The target was BolA-like protein 3 from Heterotrichida.

Target sequence: MALRIFRLVRSFSIELRVIEKIKKNLDDNAKIDVVDLSGGCGAMLQIKVSSDKFKGLTVVQQHRLVNKCIEGEDLHGFRLETSSLS

Starting nanobody (VHH), numbered sequentially along the chain: QVQLVESGGGLVQAGASLRLSCAASGSIPSGSIVVVGWYRQAPGKQRELVAAISVEYGLTNYADSVKGRFTISRDRAKNMVYLQMNSLKPEDTAVYYCNFESKRGSSEYESWGQGTQVTVSS

Structure prediction before any mutation:
């Protein structure tokens, strides 16, 4: 079934699930980096997203878009950094 | 289209090590999410995931039965994915298959290698 092709992505890790949701719901061409900042407790992710979809948006608007993409994940905590692609 | 060729299988004694290689050729759209996995199938059993790696991000996942013994890695420059198998047990005897999964937008693609036999004697 088609769902099995990305079953690994969905069960893999929180980092890859976050990446997949941002690509799917915002921009397939986004440059995304997700790093665990918590040093062994998994409490905090750093999420960096660069996308042409951010052009003309304020930082607050950009963060709102990313938050919408990932609101279904049970994240303990995260920090966002957004920018438009040059 | 992506073609996969596995290599590195063989017959070894329990406790030995083997390294499997998966060579990928072909092309996919830029920006695709790519996961390469090793699966295995023993006679009379269903194919099961052994280990997987996200190629761009280096994130890994392992079956519980192989954690601490097997290591998946990739060489992006050579389009290679490796499975280092240490402390092999007779239970690891199976045909090992490389699987390539990619997605970009609504485009999804999957490819399988033809498999390489691993036999671990007691």
């Amino acid at each position: 079934m088609a769902l099995r092709i990305f079953r690994l992505v969905r069960s893999f890790s929180i980092e890859l699930r976050v990446i997949e949701k941002i690509k799917k719901n915002l921009d397939d061409n986004a440059k995304i980096d997700v790093v665990d900042l918590s040093g062994g407790c998994g409490a905090m992710l750093q999420i960096k997203v660069s996308s042409d979809k951010f052009k003309g948006l304020t930082v607050v608007q950009q963060h709102r878009l990313v938050n919408k993409c990932i609101e279904g994940e049970d994240l303990h905590g995260f920090r966002l950094e957004t920018s438009s692609l040059s | 289209q992506v073609q996969l060729v596995e290599s590195g299988g063989g017959l070894v004694q329990a406790g030995a090590s083997l390294r499997l290689s998966c060579a990928a050729s072909g092309s996919i759209p830029s920006g695709s999410i790519v996961v390469v996995g090793w699966y295995r199938q023993a006679p009379g059993k269903q194919r099961e995931l052994v280990a997987a790696i996200s190629v761009e991000y280096g994130l890994t996942n392992y079956a519980d039965s192989v954690k601490g013994r097997f290591t998946i890695s990739r060489d992006r420059a050579k389009n290679m994915v490796y499975l280092q198998m240490n402390s092999l047990k007779p239970e690891d005897t199976a045909v090992y298959y490389c699987n390539f999964e990619s997605k970009r937008g609504s485009s999804e693609y999957e490819s399988w290698g033809q498999g390489t036999q691993v036999t671990v004697s007691s």

All structures and effects on affinity were obtained by computation, and none was measured in the laboratory.

The first variant introduced P29S+I33L into CDR1 of the nanobody. P29 had no stable contact with the target, while I33 lay against target F6, E20 and K23. Predicted affinity was essentially unchanged, and the starting design remained the current lead. S29 also stayed out of contact, L33 met only F6 and E20, and nanobody E101 gained a hydrogen bond to the backbone of target F6. Leucine appeared to be an acceptable substitute for its isomer here.

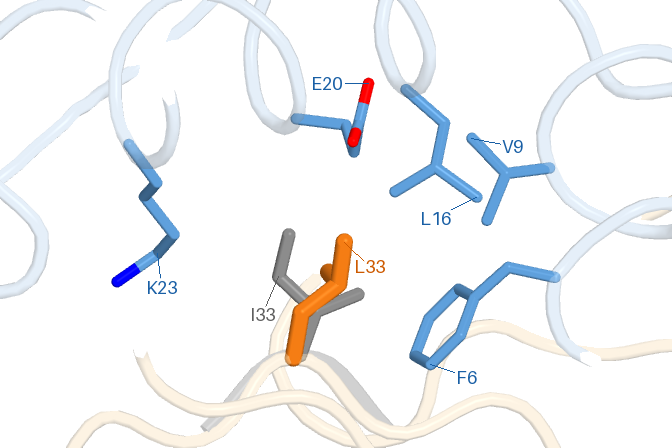
I33L beside target F6, E20 and K23, with the old side chain in gray, the new one in orange and target residues in blue. Each close-up shows one of several predicted models, with close polar atoms joined by dashes; the text counts only contacts that most of the models share.

S54K+G105L altered CDR2 and CDR3. S54 had rested on target L16, and the backbone of G105 had formed a hydrogen bond with target D28. Predicted affinity decreased, and no reliable binding pose was obtained. A long, charged lysine may have been a poor neighbor for L16, or leucine may have disfavored a loop shape available to glycine.

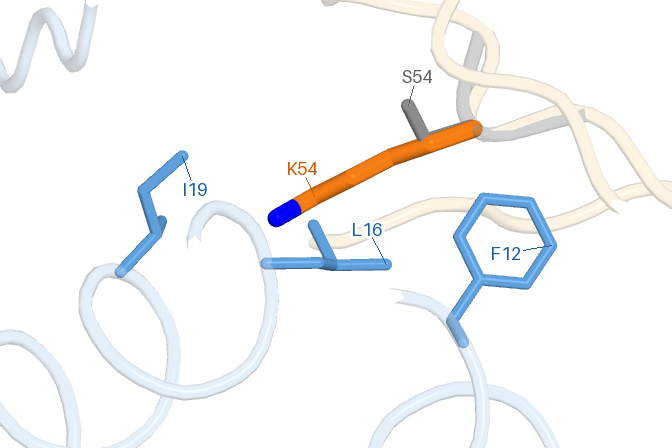
S54K near target F12, L16 and I19, with the variant superimposed on the earlier design's pose.

R104K changed a CDR3 arginine that leaned on target D28 and formed a hydrogen bond with target N29. The mutation had no appreciable effect on predicted affinity and was not retained. Lysine kept both interactions, suggesting that either long, positively charged side chain could serve this acidic, polar loop.

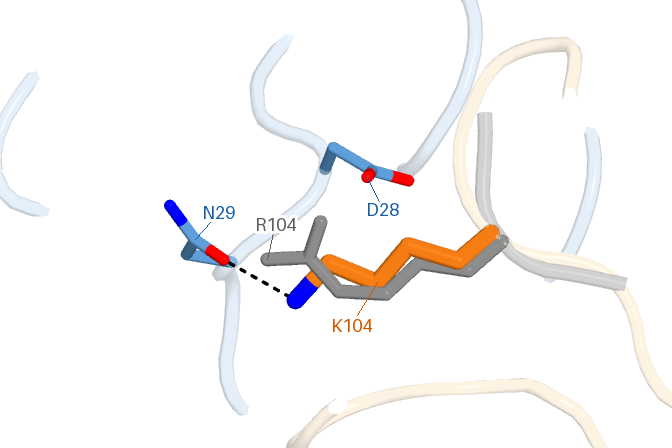
R104K next to target D28 and N29.

The next variant combined S30T+G31R+T60A+E108L. In CDR1, S30 had no persistent contact and the G31 backbone was hydrogen-bonded to target K23. T60 in CDR2 grazed target F12, and E108 in CDR3 lay against target I5 and F6. The result was a decrease in predicted affinity, with the binding mode left uncertain. Placing arginine near the like-charged K23 was one possible cause, but the four mutations could not be separated.

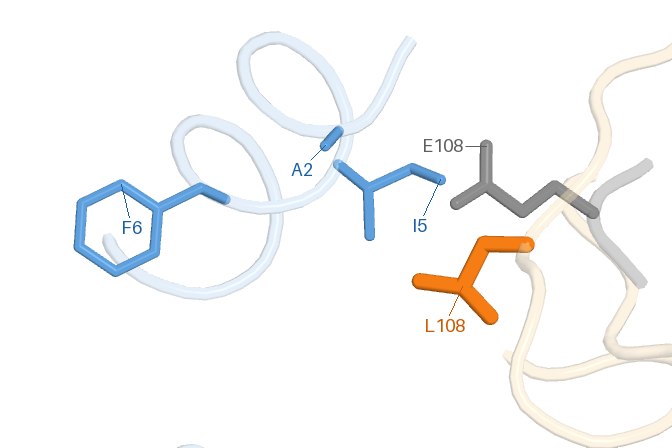
E108L with target A2, I5 and F6.

In L59T+S102L, the CDR2 leucine being replaced had contacted target F12, E15 and L16, whereas S102 in CDR3 only brushed target F6. Predicted affinity fell, and the model could not place the nanobody with confidence. The shorter, more polar threonine probably covered F12 and L16 less well, although added bulk at position 102 may also have contributed.

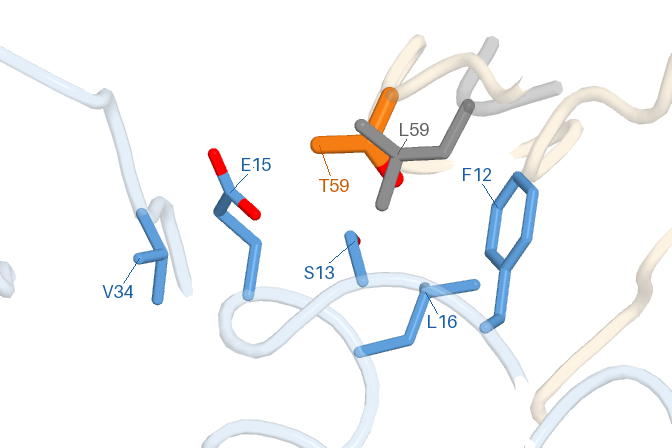
L59T among target F12, E15 and L16.

I33F+L59G replaced two aliphatic residues, I33 against target F6, E20 and K23, and L59 against target F12, E15 and L16. This pair lowered predicted affinity and gave no dependable pose. Glycine would leave the hydrophobic surface under position 59 uncovered, and a rigid aromatic ring may have been too large for position 33.

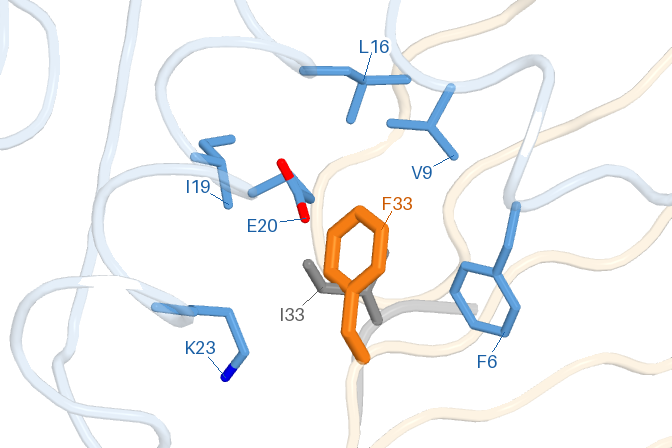
I33F with target F6, E20 and K23.

I33L+V35I+S54A+K103L involved all three CDRs. In CDR1, I33 touched target F6, E20 and K23, and V35 touched target L8. S54 lay on target L16, while K103 contacted target F6 and formed a salt bridge with target E20. Predicted affinity increased substantially, and this variant became the current lead.

I35 now reached target I5, L8 and F12, A54 stayed on L16, L33 lay against E20 and K23, and L103 moved onto I5 without the salt bridge. Elsewhere in the nanobody, N61 gained a hydrogen bond to target S11 and E110 a salt bridge with target R4. E101 exchanged target L8 for R4, and E108 left target F6. Fuller coverage of the hydrophobic helix face by I35 was a plausible explanation, but no mutation could be credited individually.

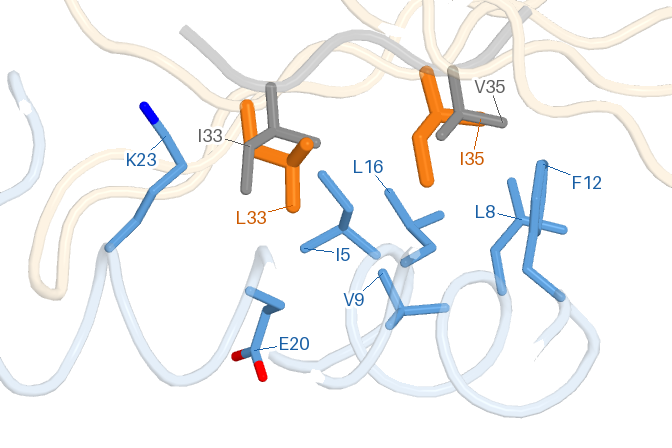
I33L and V35I with target I5, L8, F12, E20 and K23.

E101N was then made in CDR3, where the glutamate contacted target R4 and I5 and was hydrogen-bonded to the I5 backbone. Predicted affinity rose, and the mutation was carried forward. N101 lay against target I5 and L8, without the R4 contact or the hydrogen bond. A shorter, neutral side chain was probably easier to bury beside these nonpolar residues than a carboxylate, which is costly to remove from water.

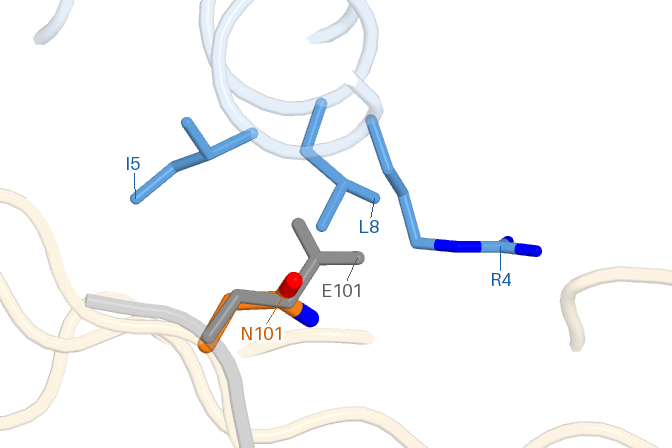
E101N beside target R4, I5 and L8.

T60V replaced a CDR2 threonine that made only glancing contact with target F12. Predicted affinity stayed about level, so the current lead was kept. Valine, which has nearly the same shape, touched F12 just as lightly. The threonine hydroxyl therefore seemed to matter little at this peripheral position.

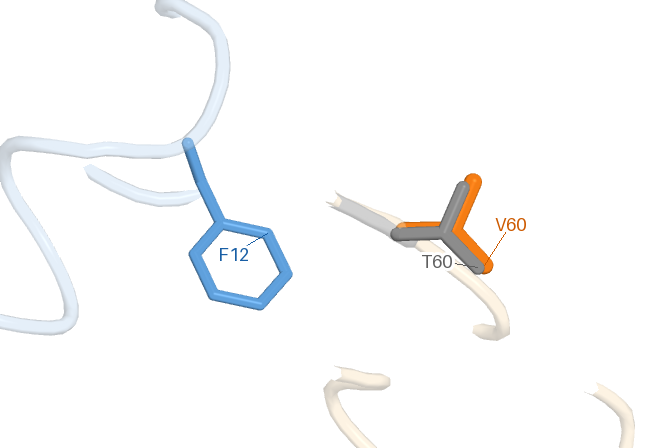
T60V near target F12.

L59I+L103D changed the CDR2 leucine on target F12, E15 and L16 and the CDR3 leucine on target I5. A decrease in predicted affinity followed. I59 kept E15 and L16 but lost F12, while D103 remained on I5. Branching closer to the backbone may have left isoleucine unable to reach F12. Aspartate also placed a negative charge against a hydrophobic residue and in the vicinity of target E20, so either mutation could have been responsible.

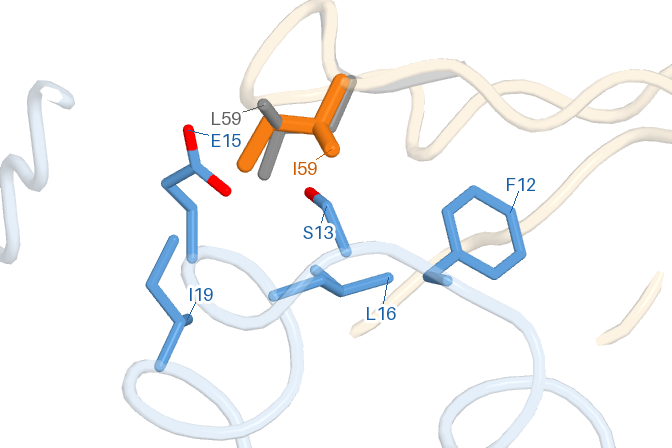
L59I with target F12, E15 and L16.

S32D was made at a CDR1 serine in marginal contact with target K23. Predicted affinity decreased sharply. D32 was likewise only marginally in touch with K23 and formed no salt bridge, so the contacts did not explain the loss. An effect on the conformation of CDR1 was possible but was not demonstrated.

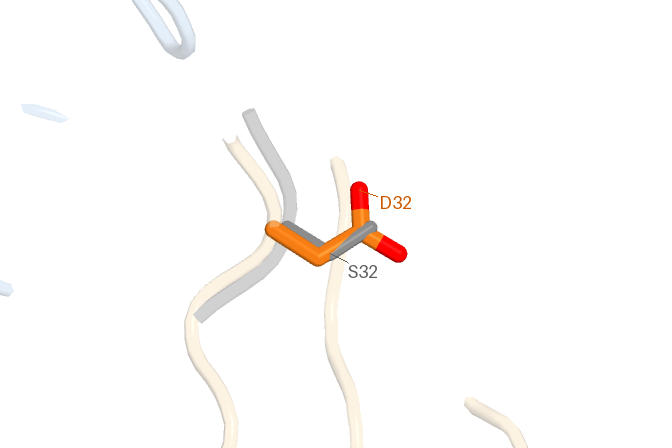
S32D, with no target residue close enough to be drawn.

L103K+E108G modified CDR3, where L103 rested on target I5 and E108 by then lay against target L3. Predicted affinity increased, making this variant the current lead. The restored K103 contacted I5 and re-formed the salt bridge with target E20, while G108 had no lasting contact. Lysine probably suited the site because its aliphatic stem could cover I5 while its charged tip paired with E20. Removing the glutamate or loosening the loop at position 108 may also have helped.

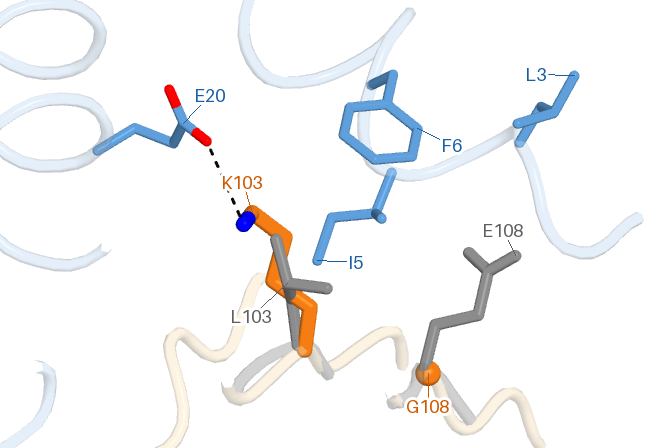
L103K and E108G with target L3, I5, F6 and E20.

I35E replaced the CDR1 isoleucine, which in the current lead sat against target L8, V9 and F12. There was a large decrease in predicted affinity, and no well-defined complex emerged. Because the mutation was made alone, the loss could be assigned to position 35. The likely reason was that glutamate brought a charge into a hydrophobic patch with no partner to neutralize it.

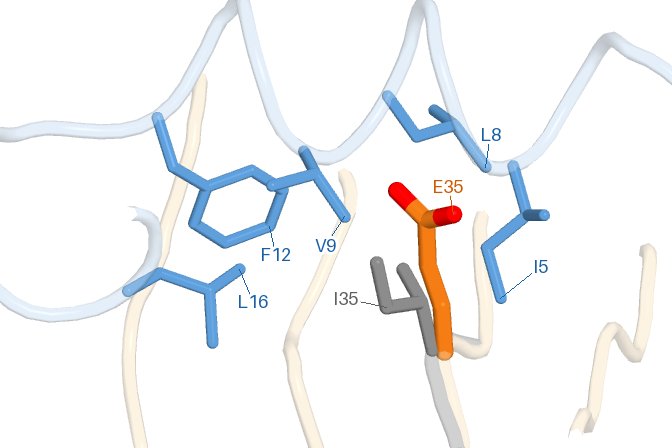
I35E near target L8, V9 and F12, with the variant overlaid on the earlier design's pose.

I35R+L59F exchanged I35, on target L8, V9 and F12, together with L59, on target F12, E15 and L16. Predicted affinity dropped steeply, and the pose was again unresolved. Taken with I35E, this was consistent with position 35 tolerating neither sign of charge, although phenylalanine at position 59 may also have crowded target F12.

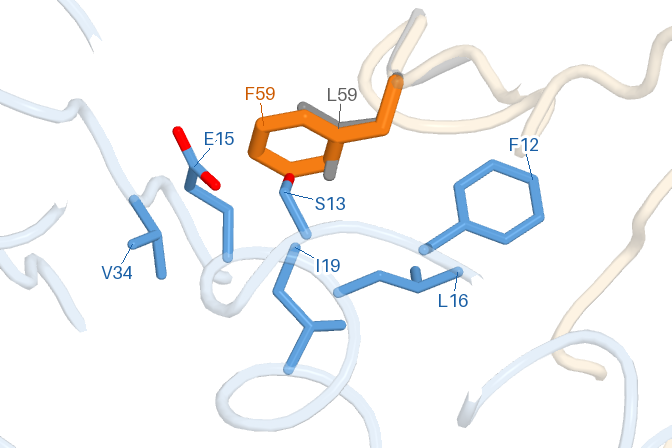
L59F near target F12, E15 and L16, with the variant superimposed on the earlier design's pose.

S102A removed the hydroxyl from a CDR3 serine that skimmed target I5. No meaningful change in predicted affinity resulted, and the mutation was not adopted. Alanine made the same light contact, suggesting that a small residue sufficed here whether polar or not.

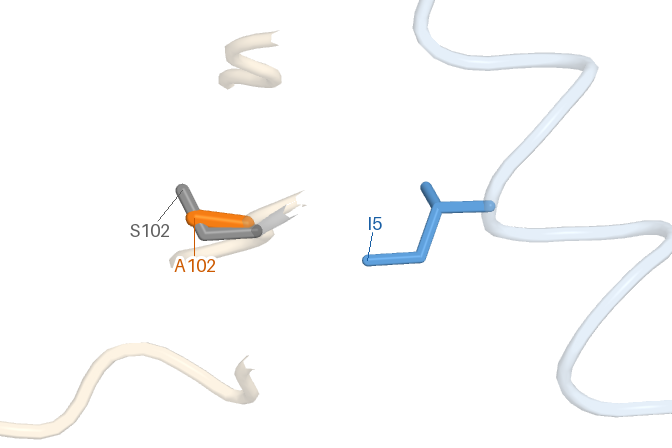
S102A beside target I5.

G31S+A52Y+L59W+N99W spanned the three CDRs. The G31 backbone had been hydrogen-bonded to target K23, A52 had lain on target F12, L59 had covered target F12, E15 and L16, and N99 had been at the fringe of target R4. Predicted affinity was much lower, and no credible pose was found. Large aromatic residues at both 52 and 59 may have overfilled the space around F12, though the other two mutations could not be ruled out.

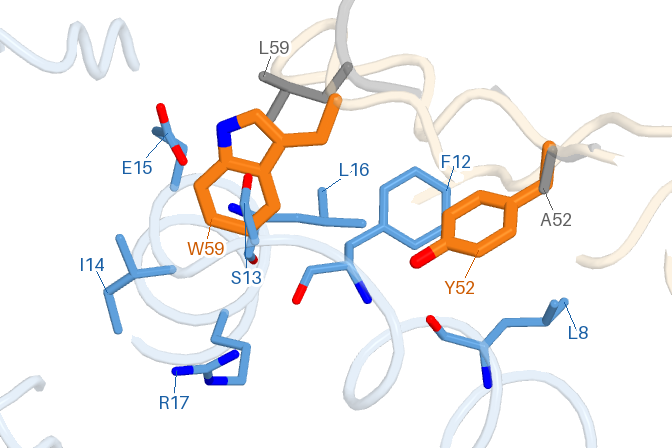
L59W and A52Y around target F12, E15 and L16, with the variant overlaid on the earlier design's pose.

I53M+Y57W+T60V+E110P combined three CDR2 mutations with one in CDR3. I53 and T60 lightly touched target F12, Y57 rested on target I19, and E110 formed a salt bridge with target R4. Predicted affinity decreased markedly, and the placement of the nanobody became uncertain. T60V had been neutral alone in an earlier lead, which pointed toward the other mutations. Proline could not maintain the salt bridge and may have distorted the backbone, while tryptophan may have fitted poorly against I19.

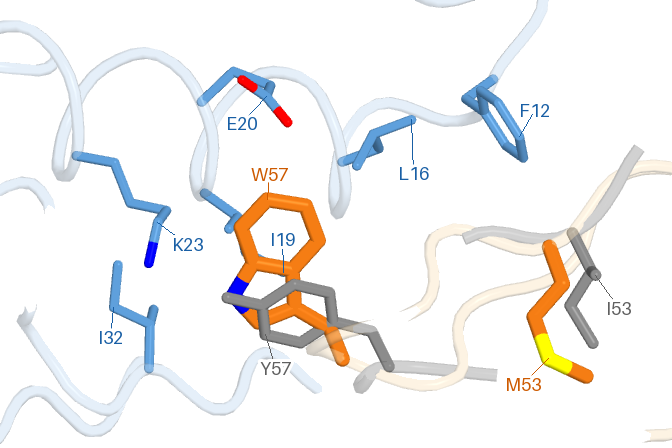
Y57W and I53M with target F12, L16 and I19.

The best design overall was the lead obtained with L103K+E108G. It differed from the starting nanobody by I33L+V35I+S54A+E101N+E108G, position 103 having returned to lysine. Its predicted affinity was far higher than at the start, and its interface was modelled with confidence.

Final sequence: QVQLVESGGGLVQAGASLRLSCAASGSIPSGSLVIVGWYRQAPGKQRELVAAIAVEYGLTNYADSVKGRFTISRDRAKNMVYLQMNSLKPEDTAVYYCNFNSKRGSSGYESWGQGTQVTVSS

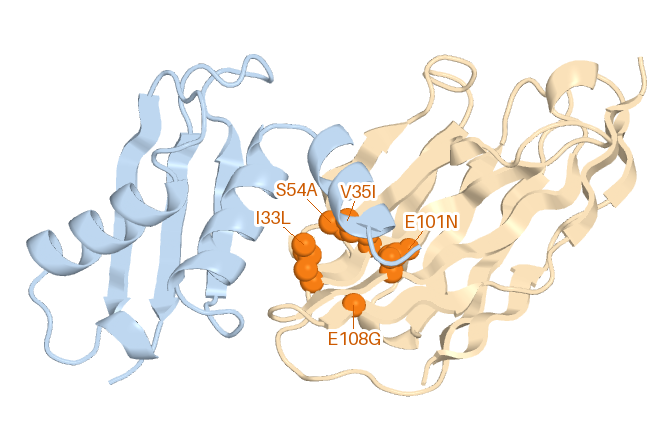
The final complex, with the target in pale blue, the nanobody in pale orange and side chains that differ from the start as orange spheres.

The predictions favored a binder that covers the target's hydrophobic helical surface, formed by I5, L8, V9, F12, L16 and I19, with closely fitting, uncharged side chains. At the center, the preferred nanobody residues were isoleucine at 35 against target L8, V9 and F12, and leucine at 59 against target F12, E15 and L16. Every variant that replaced L59 had lower predicted affinity, although each also carried other mutations. Small alanines at 52 and 54, tyrosine at 57 and leucine at 33 completed this surface, and neutral asparagine was favored over glutamate at 101, beside target I5 and L8.

Around this core, the best predicted design placed polar groups where the target offered a partner. Nanobody K103 paired with target E20, E110 with target R4, and N61 with target S11. Arginine or lysine at 104 met target D28 and N29, and glycines at 31 and 105 made backbone hydrogen bonds to target K23 and D28. Conservative mutations at nanobody positions 60 and 102 were tolerated, and position 108 needed no side-chain contact. The predictions argued most directly against glutamate at 35 and aspartate at 32. Less certainly, because the mutations came in groups, they also disfavored arginine at 35, lysine at 54, aspartate at 103, bulky aromatic residues crowding target F12, and replacement of the two hydrogen-bonding glycines.